Scientist: How does an antibody grip a patch that is mostly charged and polar? Our target, a winged helix-turn-helix domain-containing protein from Planctomycetota, presents acids and bases close together, with little nonpolar surface between them. Burying such groups costs them their water, so they need suitable partners.

The target sequence is: MAAGTETTETTTTLLQQIGEAAGNVWQVLQDEGPTSLSKLVKQVDFPRDVVVAAMGWLAREDKLQVDETSRGRLISLREEQF

The starting antibody Fv is: VH: EVQLQESGPSLVKPSQTLSLTCSVTGDSVDDGSWSWIRKFPGNKLEYMGYINPGGKAKYHPSLKSRISITRDTSKNQHYLQLSSVTTEDTATYYCANYSGTYWGEGTLVTVSA VL: DIVLTQSPATLSVTPGDSVSLSCRASQSVGNNLHWYQQKSHESPRLLIKYASTLLSGIPSRFSGSGSGTDFTLSINSVETEDFGMYFCQQKNKFPFTFGGGTKLEIK

Modelled complex:
């Protein structure tokens, strides 16, 4: 009841969930371009804490760009400078 | 469910500014990225640019000096302005979402004296 | 800018034939290559994203393959509704670019 997962089996480890969520976050950012955290959580279909951890995974791999806006944070895939 | 519709003049004189509106239904314009694409006579497509959920736009380098993409979240619309047009800007103009899964019907804009 | 070269420019076929359309990129685009169909008086329709992923609602006779610089759109057993223009698009590096198109027409 307080597990927080919507559709996945409870036998899946947290690390496996974070890895799967990281792939899904990356795919959403490729598909949608810059995306708010709330939309990422909605589309990736994992608990918010798992999605945020997955963002940390991608950030560690230097794959994310975060822009602060008046409406909050936008998450996008890092692109080349120029 | 998401629908986009372009509107604006079909005829623009050289040196004027082309102004188009994209009306979005079924999604919020501030919760996505939105693109403008044009198709020239002869079937050449050009990706003109997009505006992100934060309201910042990115433009094709060849258009950067004369293009503006903006939005009005209260009307759920985004806009294209292209200044100093020439006959070479005659094209069918489309709005689309960033992923390209939804497109407007397109509007032919002719630039002629 | 990444140039996408599509061939052939025109492909004349009879319904029931199977065809392949080529898109070649001037530099690697990984799998960030997408295919659109555009029929007369219609807007472009996304058929395939990321080289090989078929969009929902697109008939299974369409398929895509390739990575890097060489990509193929295949249509098994062309139907009359398939005639029109086909464009590839890369979204690997801005500005995003389209190929010049292949016209699929009835023989």
């Amino acid at each position: 009841m307080a597990a927080g997962t919507e559709t996945t089996e409870t036998t899946t480890t947290l690390l496996q969930q974070i890895g799967e969520a990281a792939g899904n976050v990356w795919q959403v950012l490729q598909d949608e371009g810059p995306t708010s955290l709330s939309k990422l959580v909605k589309q990736v279909d994992f608990p918010r804490d798992v999605v945020v951890a997955a963002m940390g995974w991608l950030a560690r791999e230097d794959k994310l760009q975060v822009d602060e806006t008046s409406r909050g944070r936008l998450i996008s895939l890092r692109e080349e400078q120029f | 469910e998401v629908q986009l519709q372009e509107s604006g003049p079909s005829l623009v004189k050289p040196s004027q500014t082309l102004s188009l509106t994209c009306s979005v239904t079924g999604d919020s314009v501030d919760d996505g990225s939105w693109s403008w694409i044009r198709k020239f006579p002869g079937n050449k497509l050009e990706y003109m640019g997009y505006i992100n959920p934060g309201g910042k736009a990115k433009y094709h380098p060849s258009l950067k000096s004369r293009i503006s993409i903006t939005r009005d979240t209260s009307k759920n619309q985004h806009y294209l302005q292209l200044s100093s047009v020439t006959t070479e800007d005659t094209a069918t103009y489309y709005c689309a979402n960033y992923s390209g899964t939804y497109w407007g019907e397109g509007t032919l804009v002719t630039v002629s004296a | 800018d990444i140039v996408l070269t599509q061939s052939p420019a025109t492909l004349s076929v009879t319904p029931g034939d199977s065809v392949s359309l080529s898109c070649r990129a001037s530099q690697s685009v990984g799998n960030n290559l997408h295919w659109y169909q555009q029929k007369s008086h219609e807007s472009p329709r996304l058929l395939i994203k990321y080289a090989s992923t078929l969009l929902s609602g697109i008939p299974s006779r369409f398929s895509g393959s390739g990575s890097g610089t060489d990509f193929t759109l295949s249509i098994n057993s062309v139907e009359t509704e398939d005639f029109g223009m086909y464009f590839c698009q890369q979204k690997n590096k801005f500005p995003f670019t389209f190929g010049g198109g292949t016209k699929l027409e009835i023989k």

Colleague: All the structures and binding effects we discuss are predicted by computation, and none is measured. H: and L: mark the binder's heavy and light chains, numbered sequentially rather than by an antibody scheme, and residues without a prefix are the target's. Each variant is made from, and compared with, the best design so far, which we call the template.

Scientist: What does H:K58W do in CDR-H2?

Colleague: Predicted affinity falls. H:Lys58 forms a salt bridge with the target's Glu79, whereas the tryptophan variant has no reliable bound structure. A bulky neutral ring cannot replace that charge pairing, which may contribute.

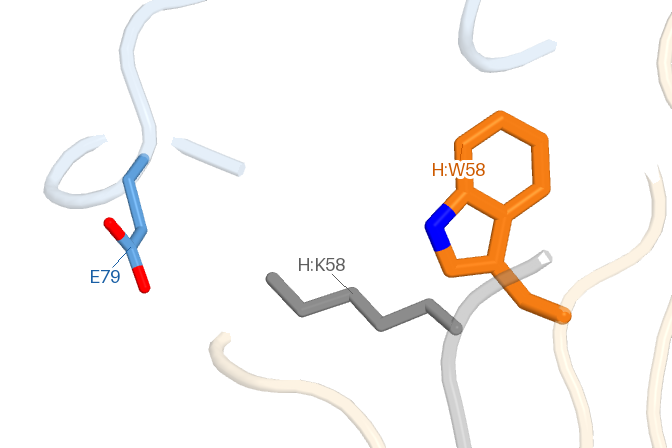
H:K58W is shown beside the target's Glu79, with the old side chain gray, the new one orange and the target blue. The close-ups each come from a single predicted structure, whose polar contacts are dashed; the description keeps to bonds found in a majority of the models.

Scientist: And H:S33D/H:S99N/L:Y50F, spread across three loops?

Colleague: The calculation disfavors it. In CDR-L2, L:Tyr50 rests against the target's Gln30 and Asp31, hydrogen bonding to their backbones and to the aspartate side chain. H:Ser33 grazes Glu32 and Pro34, and H:Ser99 grazes Asp31. The variant cannot be placed with confidence. Losing the tyrosine hydroxyl or adding an acid near Glu32 could hurt, but the effects cannot be separated.

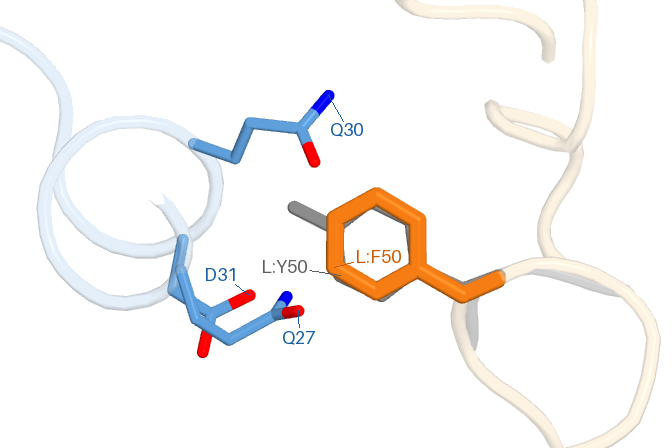
L:Y50F is overlaid on the template's pose near the target's Gln27, Gln30 and Asp31.

Scientist: How about the more hydrophobic H:G54V/H:Y98F/H:S99I?

Colleague: The modelled interface deteriorates. In the template, H:Tyr98 of CDR-H3 lies against the target's Glu32 and Gly33, while H:Gly54 just reaches Thr69 and Leu74. The new contacts are uncertain. Branched side chains might crowd positions 54 and 99, or the tyrosine hydroxyl might be missed.

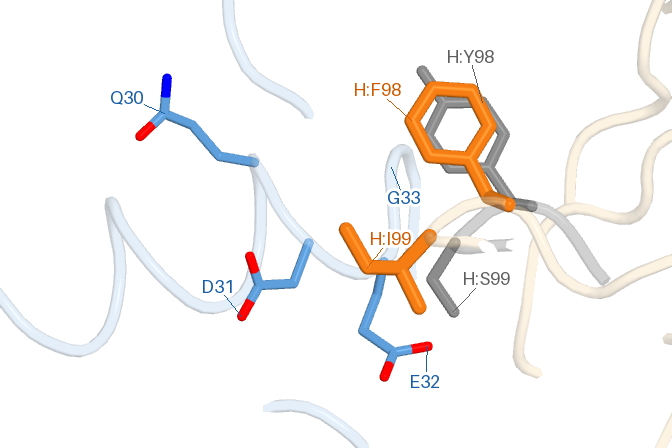
H:Y98F/H:S99I appears with the target's Gln30, Asp31, Glu32 and Gly33.

Scientist: What comes of H:V29I in CDR-H1?

Colleague: Predicted affinity stays about the same, and the template keeps valine. Neither side chain makes a lasting contact with the target, so the extra carbon apparently adds nothing to the interface.

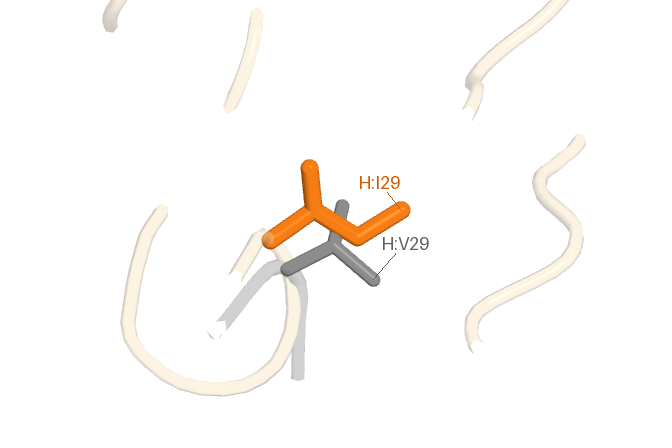
H:V29I is shown with no target residue close enough to draw.

Scientist: What if position 58 is small and polar, as in H:K58S?

Colleague: That is disfavored by the calculation, and no dependable binding arrangement emerges. Serine and tryptophan differ greatly in size, but neither can form the salt bridge with the target's Glu79. This suggests that the positive charge matters in the starting design.

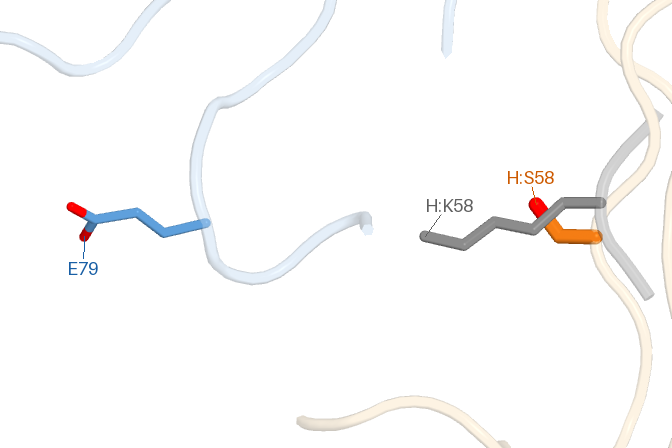
H:K58S is drawn with the target's Glu79.

Scientist: How does H:D30N/H:P53T/H:S99H fare?

Colleague: Its predicted affinity falls. H:Asp30 of CDR-H1 leans on the target's Arg71 and pairs with its charge, while H:Pro53 of CDR-H2 sits against Pro34 and Leu74. The variant removes that acid, makes a nonpolar contact residue more polar and enlarges position 99. Its placement is unresolved, and no single change can be blamed.

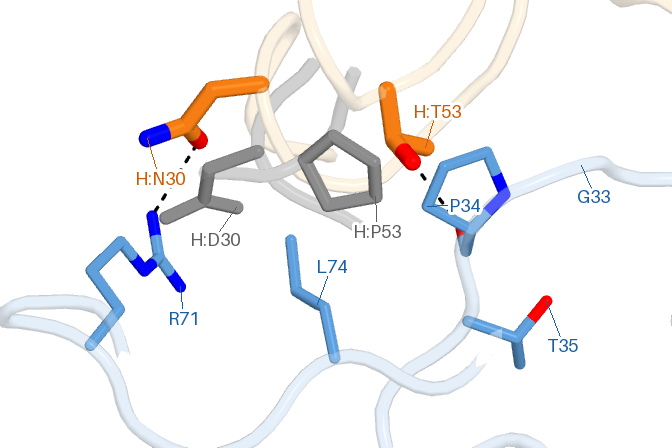
H:D30N/H:P53T appears among the target's Pro34, Thr35, Arg71 and Leu74.

Scientist: And H:S99R by itself, in CDR-H3?

Colleague: The calculation disfavors it. H:Ser99 only brushes the target's Asp31, and although arginine could in principle pair with that acid, no trustworthy complex results. Perhaps space is short. Every larger residue tried here belongs to a disfavored variant, though only arginine is tested alone.

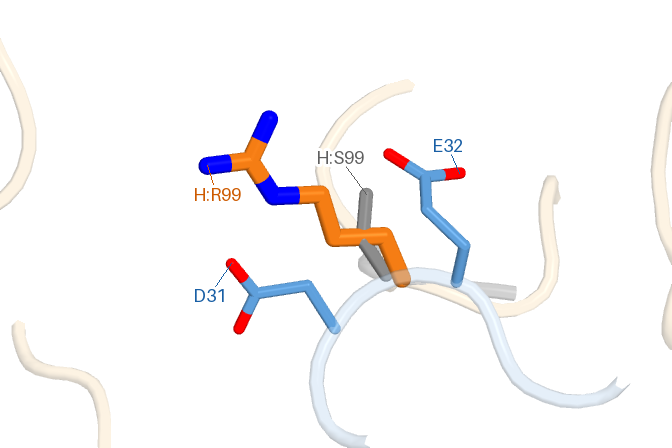
H:S99R is shown near the target's Asp31 and Glu32.

Scientist: What happens with the neighboring changes H:N52E/H:P53V?

Colleague: The modelled interface deteriorates. H:Asn52 and H:Pro53 both nestle against the target's Pro34 and Leu74, while the variant's contacts cannot be assigned. Glutamate may be too long for this spot, or CDR-H2 may need the backbone restraint of proline.

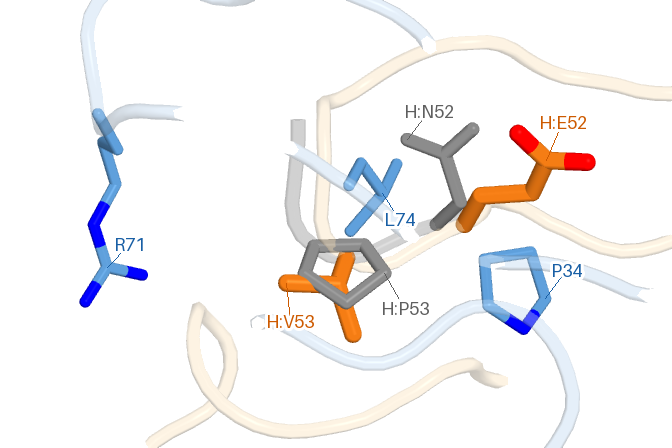
H:N52E/H:P53V is drawn with the target's Pro34, Arg71 and Leu74.

Scientist: What about H:P53D/L:K91V?

Colleague: Predicted affinity falls, and the binding geometry becomes uncertain. L:Lys91 in CDR-L3 has no persistent target contact, whereas H:Pro53 covers nonpolar surface. A carboxylate there could be costly to bury, although an indirect effect of the light-chain change remains possible.

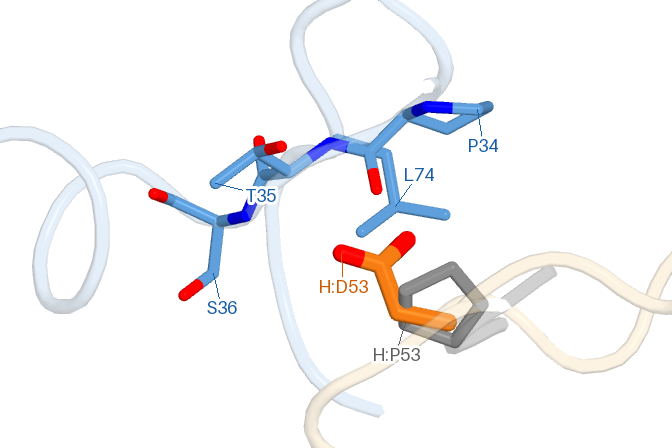
H:P53D is overlaid on the template's pose beside the target's Pro34, Thr35, Ser36 and Leu74.

Scientist: How does the calculation treat H:Y98A?

Colleague: It is disfavored, with no well-defined complex. The ring of H:Tyr98 covers the target's Glu32 and Gly33. Glycine leaves its backbone accessible to a flat ring, and a methyl group probably cannot cover the same surface.

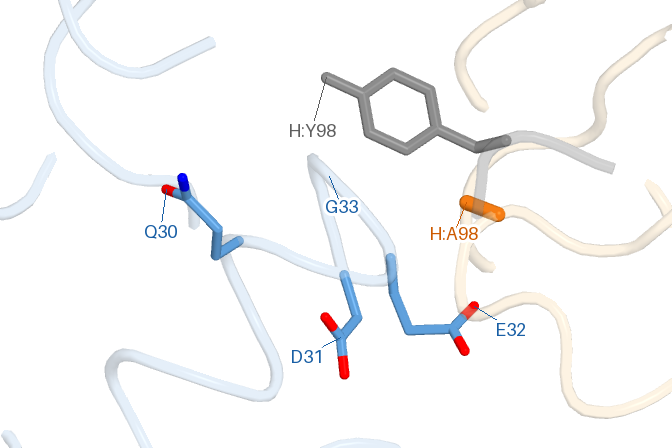
H:Y98A appears with the target's Gln30, Asp31, Glu32 and Gly33.

Scientist: Back in CDR-H1, what does H:D31Y do?

Colleague: The modelled interface deteriorates. The backbone of H:Asp31 hydrogen bonds to the target's Lys39, and the variant has no convincing placement. Tyrosine has the same backbone groups, so that bond alone does not explain the result. Bulk or the loss of negative charge near the lysine might.

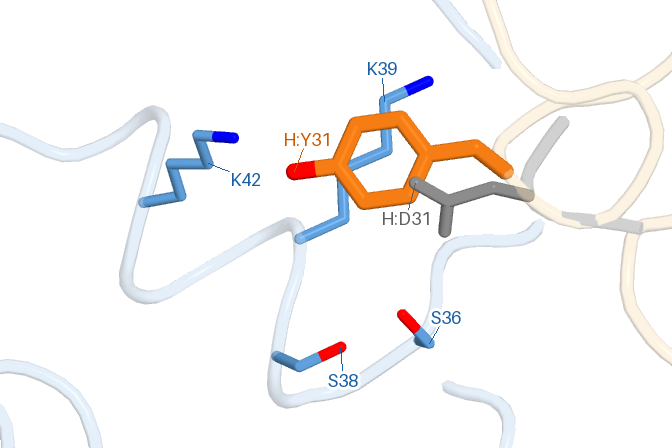
H:D31Y is shown with the target's Ser36, Ser38, Lys39 and Lys42.

Scientist: And one residue along, H:G32L?

Colleague: Predicted affinity rises, and this variant becomes the template. Glycine scarcely reaches the target's Lys39, but leucine settles against Glu32, Thr35 and Lys39. Even charged side chains have hydrocarbon stems, and covering them plausibly supplies the gain.

Nearby, H:Asp27 gains a salt bridge with Lys39. H:Asp31 trades its backbone bond to Lys39 for hydrogen bonds with Ser36, including a backbone-to-backbone pairing. The H:Lys58 bridge to Glu79 disappears, as does the bond from L:Tyr50 to the backbone of the target's Asp31, so neither seems indispensable here.

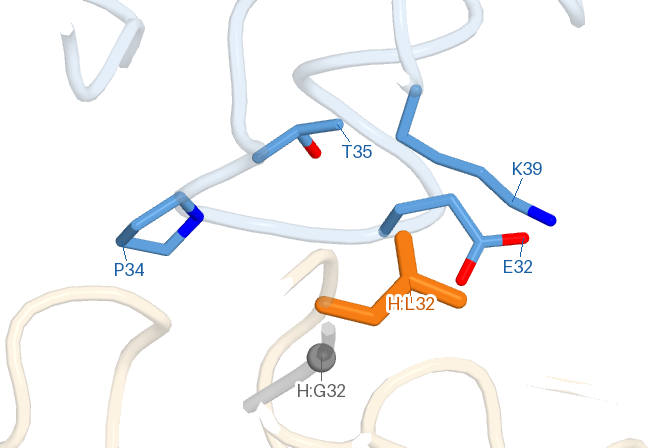
H:G32L is drawn among the target's Glu32, Pro34, Thr35 and Lys39.

Scientist: On that template, what does H:Y98K give?

Colleague: Predicted affinity falls sharply. Lysine might seem suited to the target's Glu32, but the tyrosine contact with Glu32 and Gly33 gives way to an unresolved complex. Together with the alanine result, this suggests that the position needs a broad packing surface, which opposite charge cannot replace.

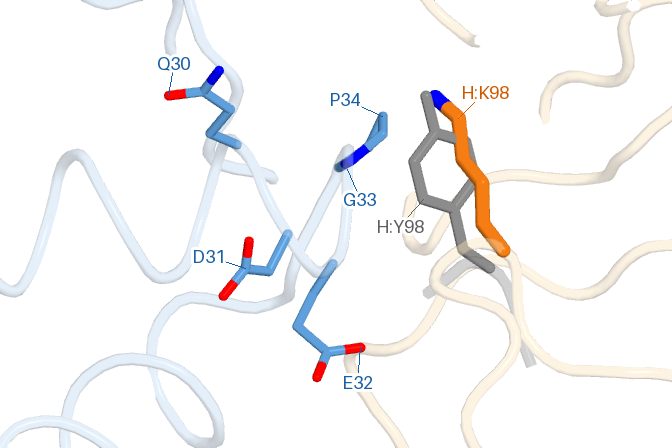
H:Y98K is overlaid on the template's pose along the target's Gln30 through Pro34.

Scientist: How does H:N52D/L:S52N compare?

Colleague: The calculation strongly favors it, and both changes enter the template. H:Asn52 by now rests only on the target's Pro34, whereas H:Asp52 meets Leu74 too. H:Lys58 recovers its bridge to Glu79, H:Asp30 regains packing against the target's Arg71, and the framework's H:Arg71 no longer sits close to that like charge. H:Asp31 gives up packing on Ser36 and a hydrogen bond to Ser38.

Light-chain position 52 has no stable target contact before or after. Aspartate, shorter than the glutamate tried earlier, may help seat CDR-H2, but neither change is isolated and the contacts only partly explain so large a gain.

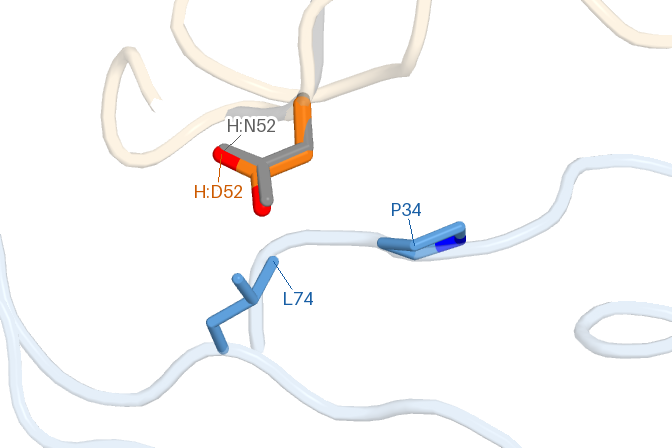
H:N52D appears beside the target's Pro34 and Leu74.

Scientist: What is the result of H:D30T/H:W34F/L:N32P?

Colleague: The modelled interface improves, and all three are carried forward. H:Thr30 still lies against the target's Arg71, though without aspartate's salt bridge. Heavy-chain position 34 has no consistent target contact with either ring, and light-chain position 32 only skims Gln30 in both forms. L:Tyr50 shifts its backbone partner from the target's Gln30 to Asp31, and H:Leu32 loses contact with Thr35. These contacts do not explain the gain, which might come from loop shape.

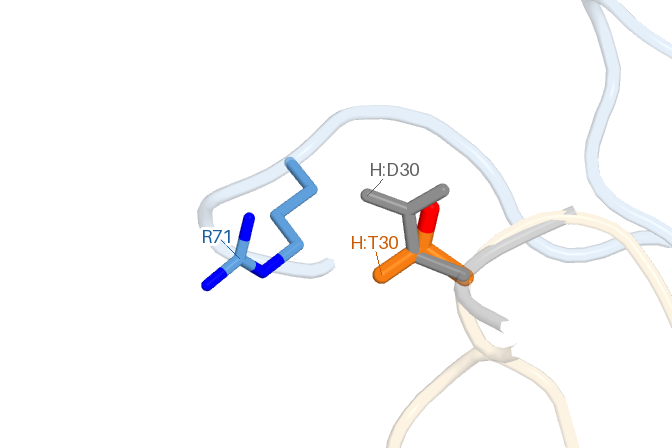
H:D30T is shown with the target's Arg71.

Scientist: What about H:D31S?

Colleague: It is disfavored by the calculation. Serine preserves the backbone pairing with the target's Ser36 and the packing against Lys39, but loses aspartate's additional hydrogen bond to Ser36. The carboxylate therefore seems useful, consistent with the earlier tyrosine result.

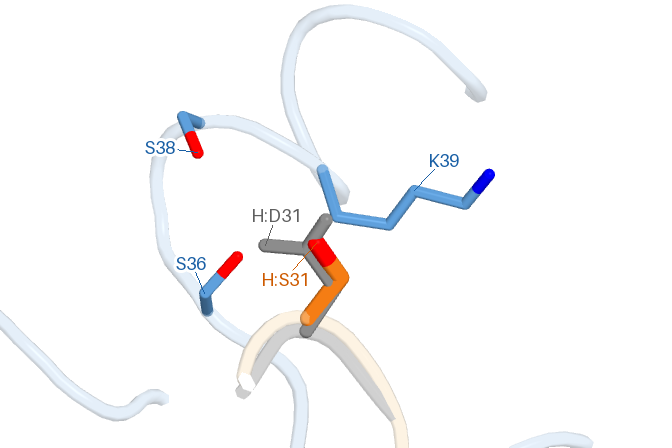
H:D31S is drawn with the target's Ser36, Ser38 and Lys39.

Scientist: And a pair of tyrosines, H:D27Y/H:K58Y?

Colleague: The modelled interface deteriorates severely. The salt bridges to the target's Lys39 and Glu79 both vanish, with H:Tyr27 merely grazing Lys39 and H:Tyr58 finding no steady partner. H:Asp31 also loses its bonds to Ser36 and its packing on Lys39. The charge pairs may hold neighboring contacts in register, though their separate shares are unknown.

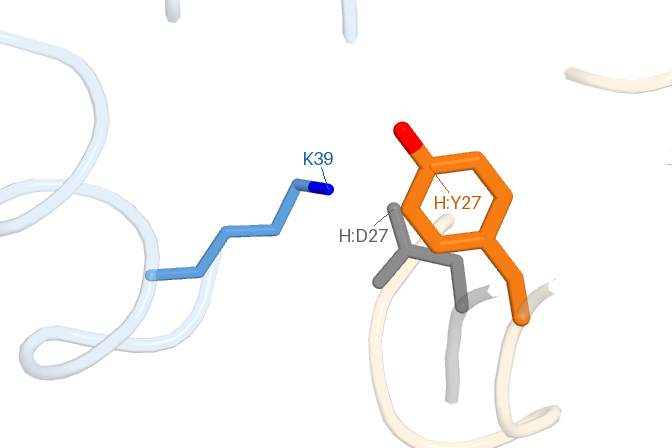
H:D27Y appears next to the target's Lys39.

Scientist: What does H:P53L/H:Y98P do?

Colleague: Predicted affinity falls steeply. In the template, H:Pro53 fits against the target's Pro34, Thr35 and Leu74, and H:Tyr98 spans Asp31, Glu32 and Gly33. The variant has no credible bound arrangement. Removing one proline and introducing another could reshape both loops, besides sacrificing the aromatic ring.

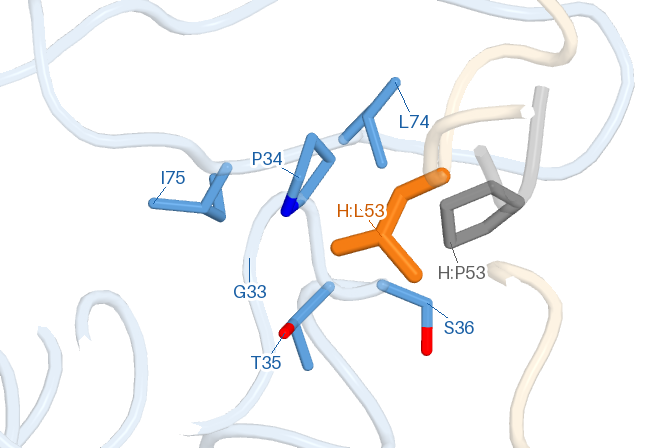
H:P53L is overlaid on the template's pose near the target's Pro34, Thr35 and Leu74.

Scientist: Which design comes out best overall?

Colleague: The one carrying H:D30T/H:G32L/H:W34F/H:N52D/L:N32P/L:S52N. The calculation favors it far above the start, and its interface is confidently predicted.

Its sequence is: VH: EVQLQESGPSLVKPSQTLSLTCSVTGDSVTDLSFSWIRKFPGNKLEYMGYIDPGGKAKYHPSLKSRISITRDTSKNQHYLQLSSVTTEDTATYYCANYSGTYWGEGTLVTVSA VL: DIVLTQSPATLSVTPGDSVSLSCRASQSVGNPLHWYQQKSHESPRLLIKYANTLLSGIPSRFSGSGSGTDFTLSINSVETEDFGMYFCQQKNKFPFTFGGGTKLEIK

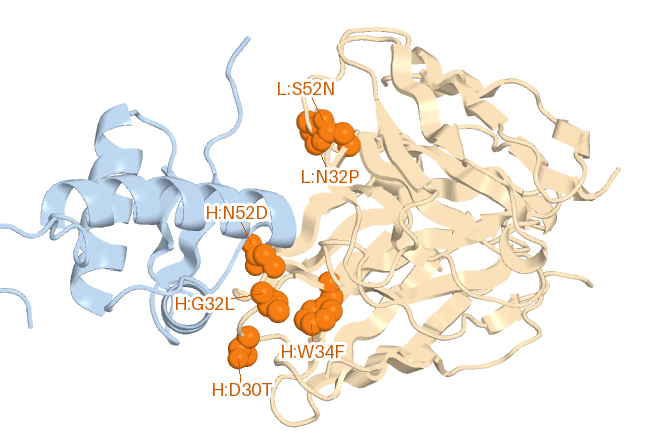
The whole final complex shows the target in pale blue, the binder in pale orange and the side chains that differ from the start as orange spheres.

Scientist: So what does this target want from a binder?

Colleague: The predictions favor close packing around the target's Glu32 to Pro34, bordered by matched charges. The clearest single-change evidence supports leucine at H:32 against Glu32 and Lys39, tyrosine at H:98 over Asp31 to Gly33, and aspartate at H:31 bonding to Ser36. Compact H:Asp52 and H:Pro53 cover Pro34 and Leu74, though their support comes from combined changes, and H:Tyr50 also rests on Pro34.

Around that center, the favored model pairs H:Asp27 with Lys39, H:Lys58 with Glu79 and L:Lys49 with the target's Asp31, while L:Tyr50 hydrogen bonds to Gln27 and Asp31. The target's Arg71 is met by neutral H:Thr30 and H:Thr73, and appears not to require a salt bridge, even with H:Arg71 close again.

The predictions argue against stripping the ring from H:98, putting arginine at H:99, or replacing H:Asp31 with serine or tyrosine. Variants that lose H:Pro53 or neutralize the charge pairs with Lys39 and Glu79 are also disfavored. On this polar surface, an added opposite charge is not enough for the calculation, which seems to favor side chains that fit the local shape.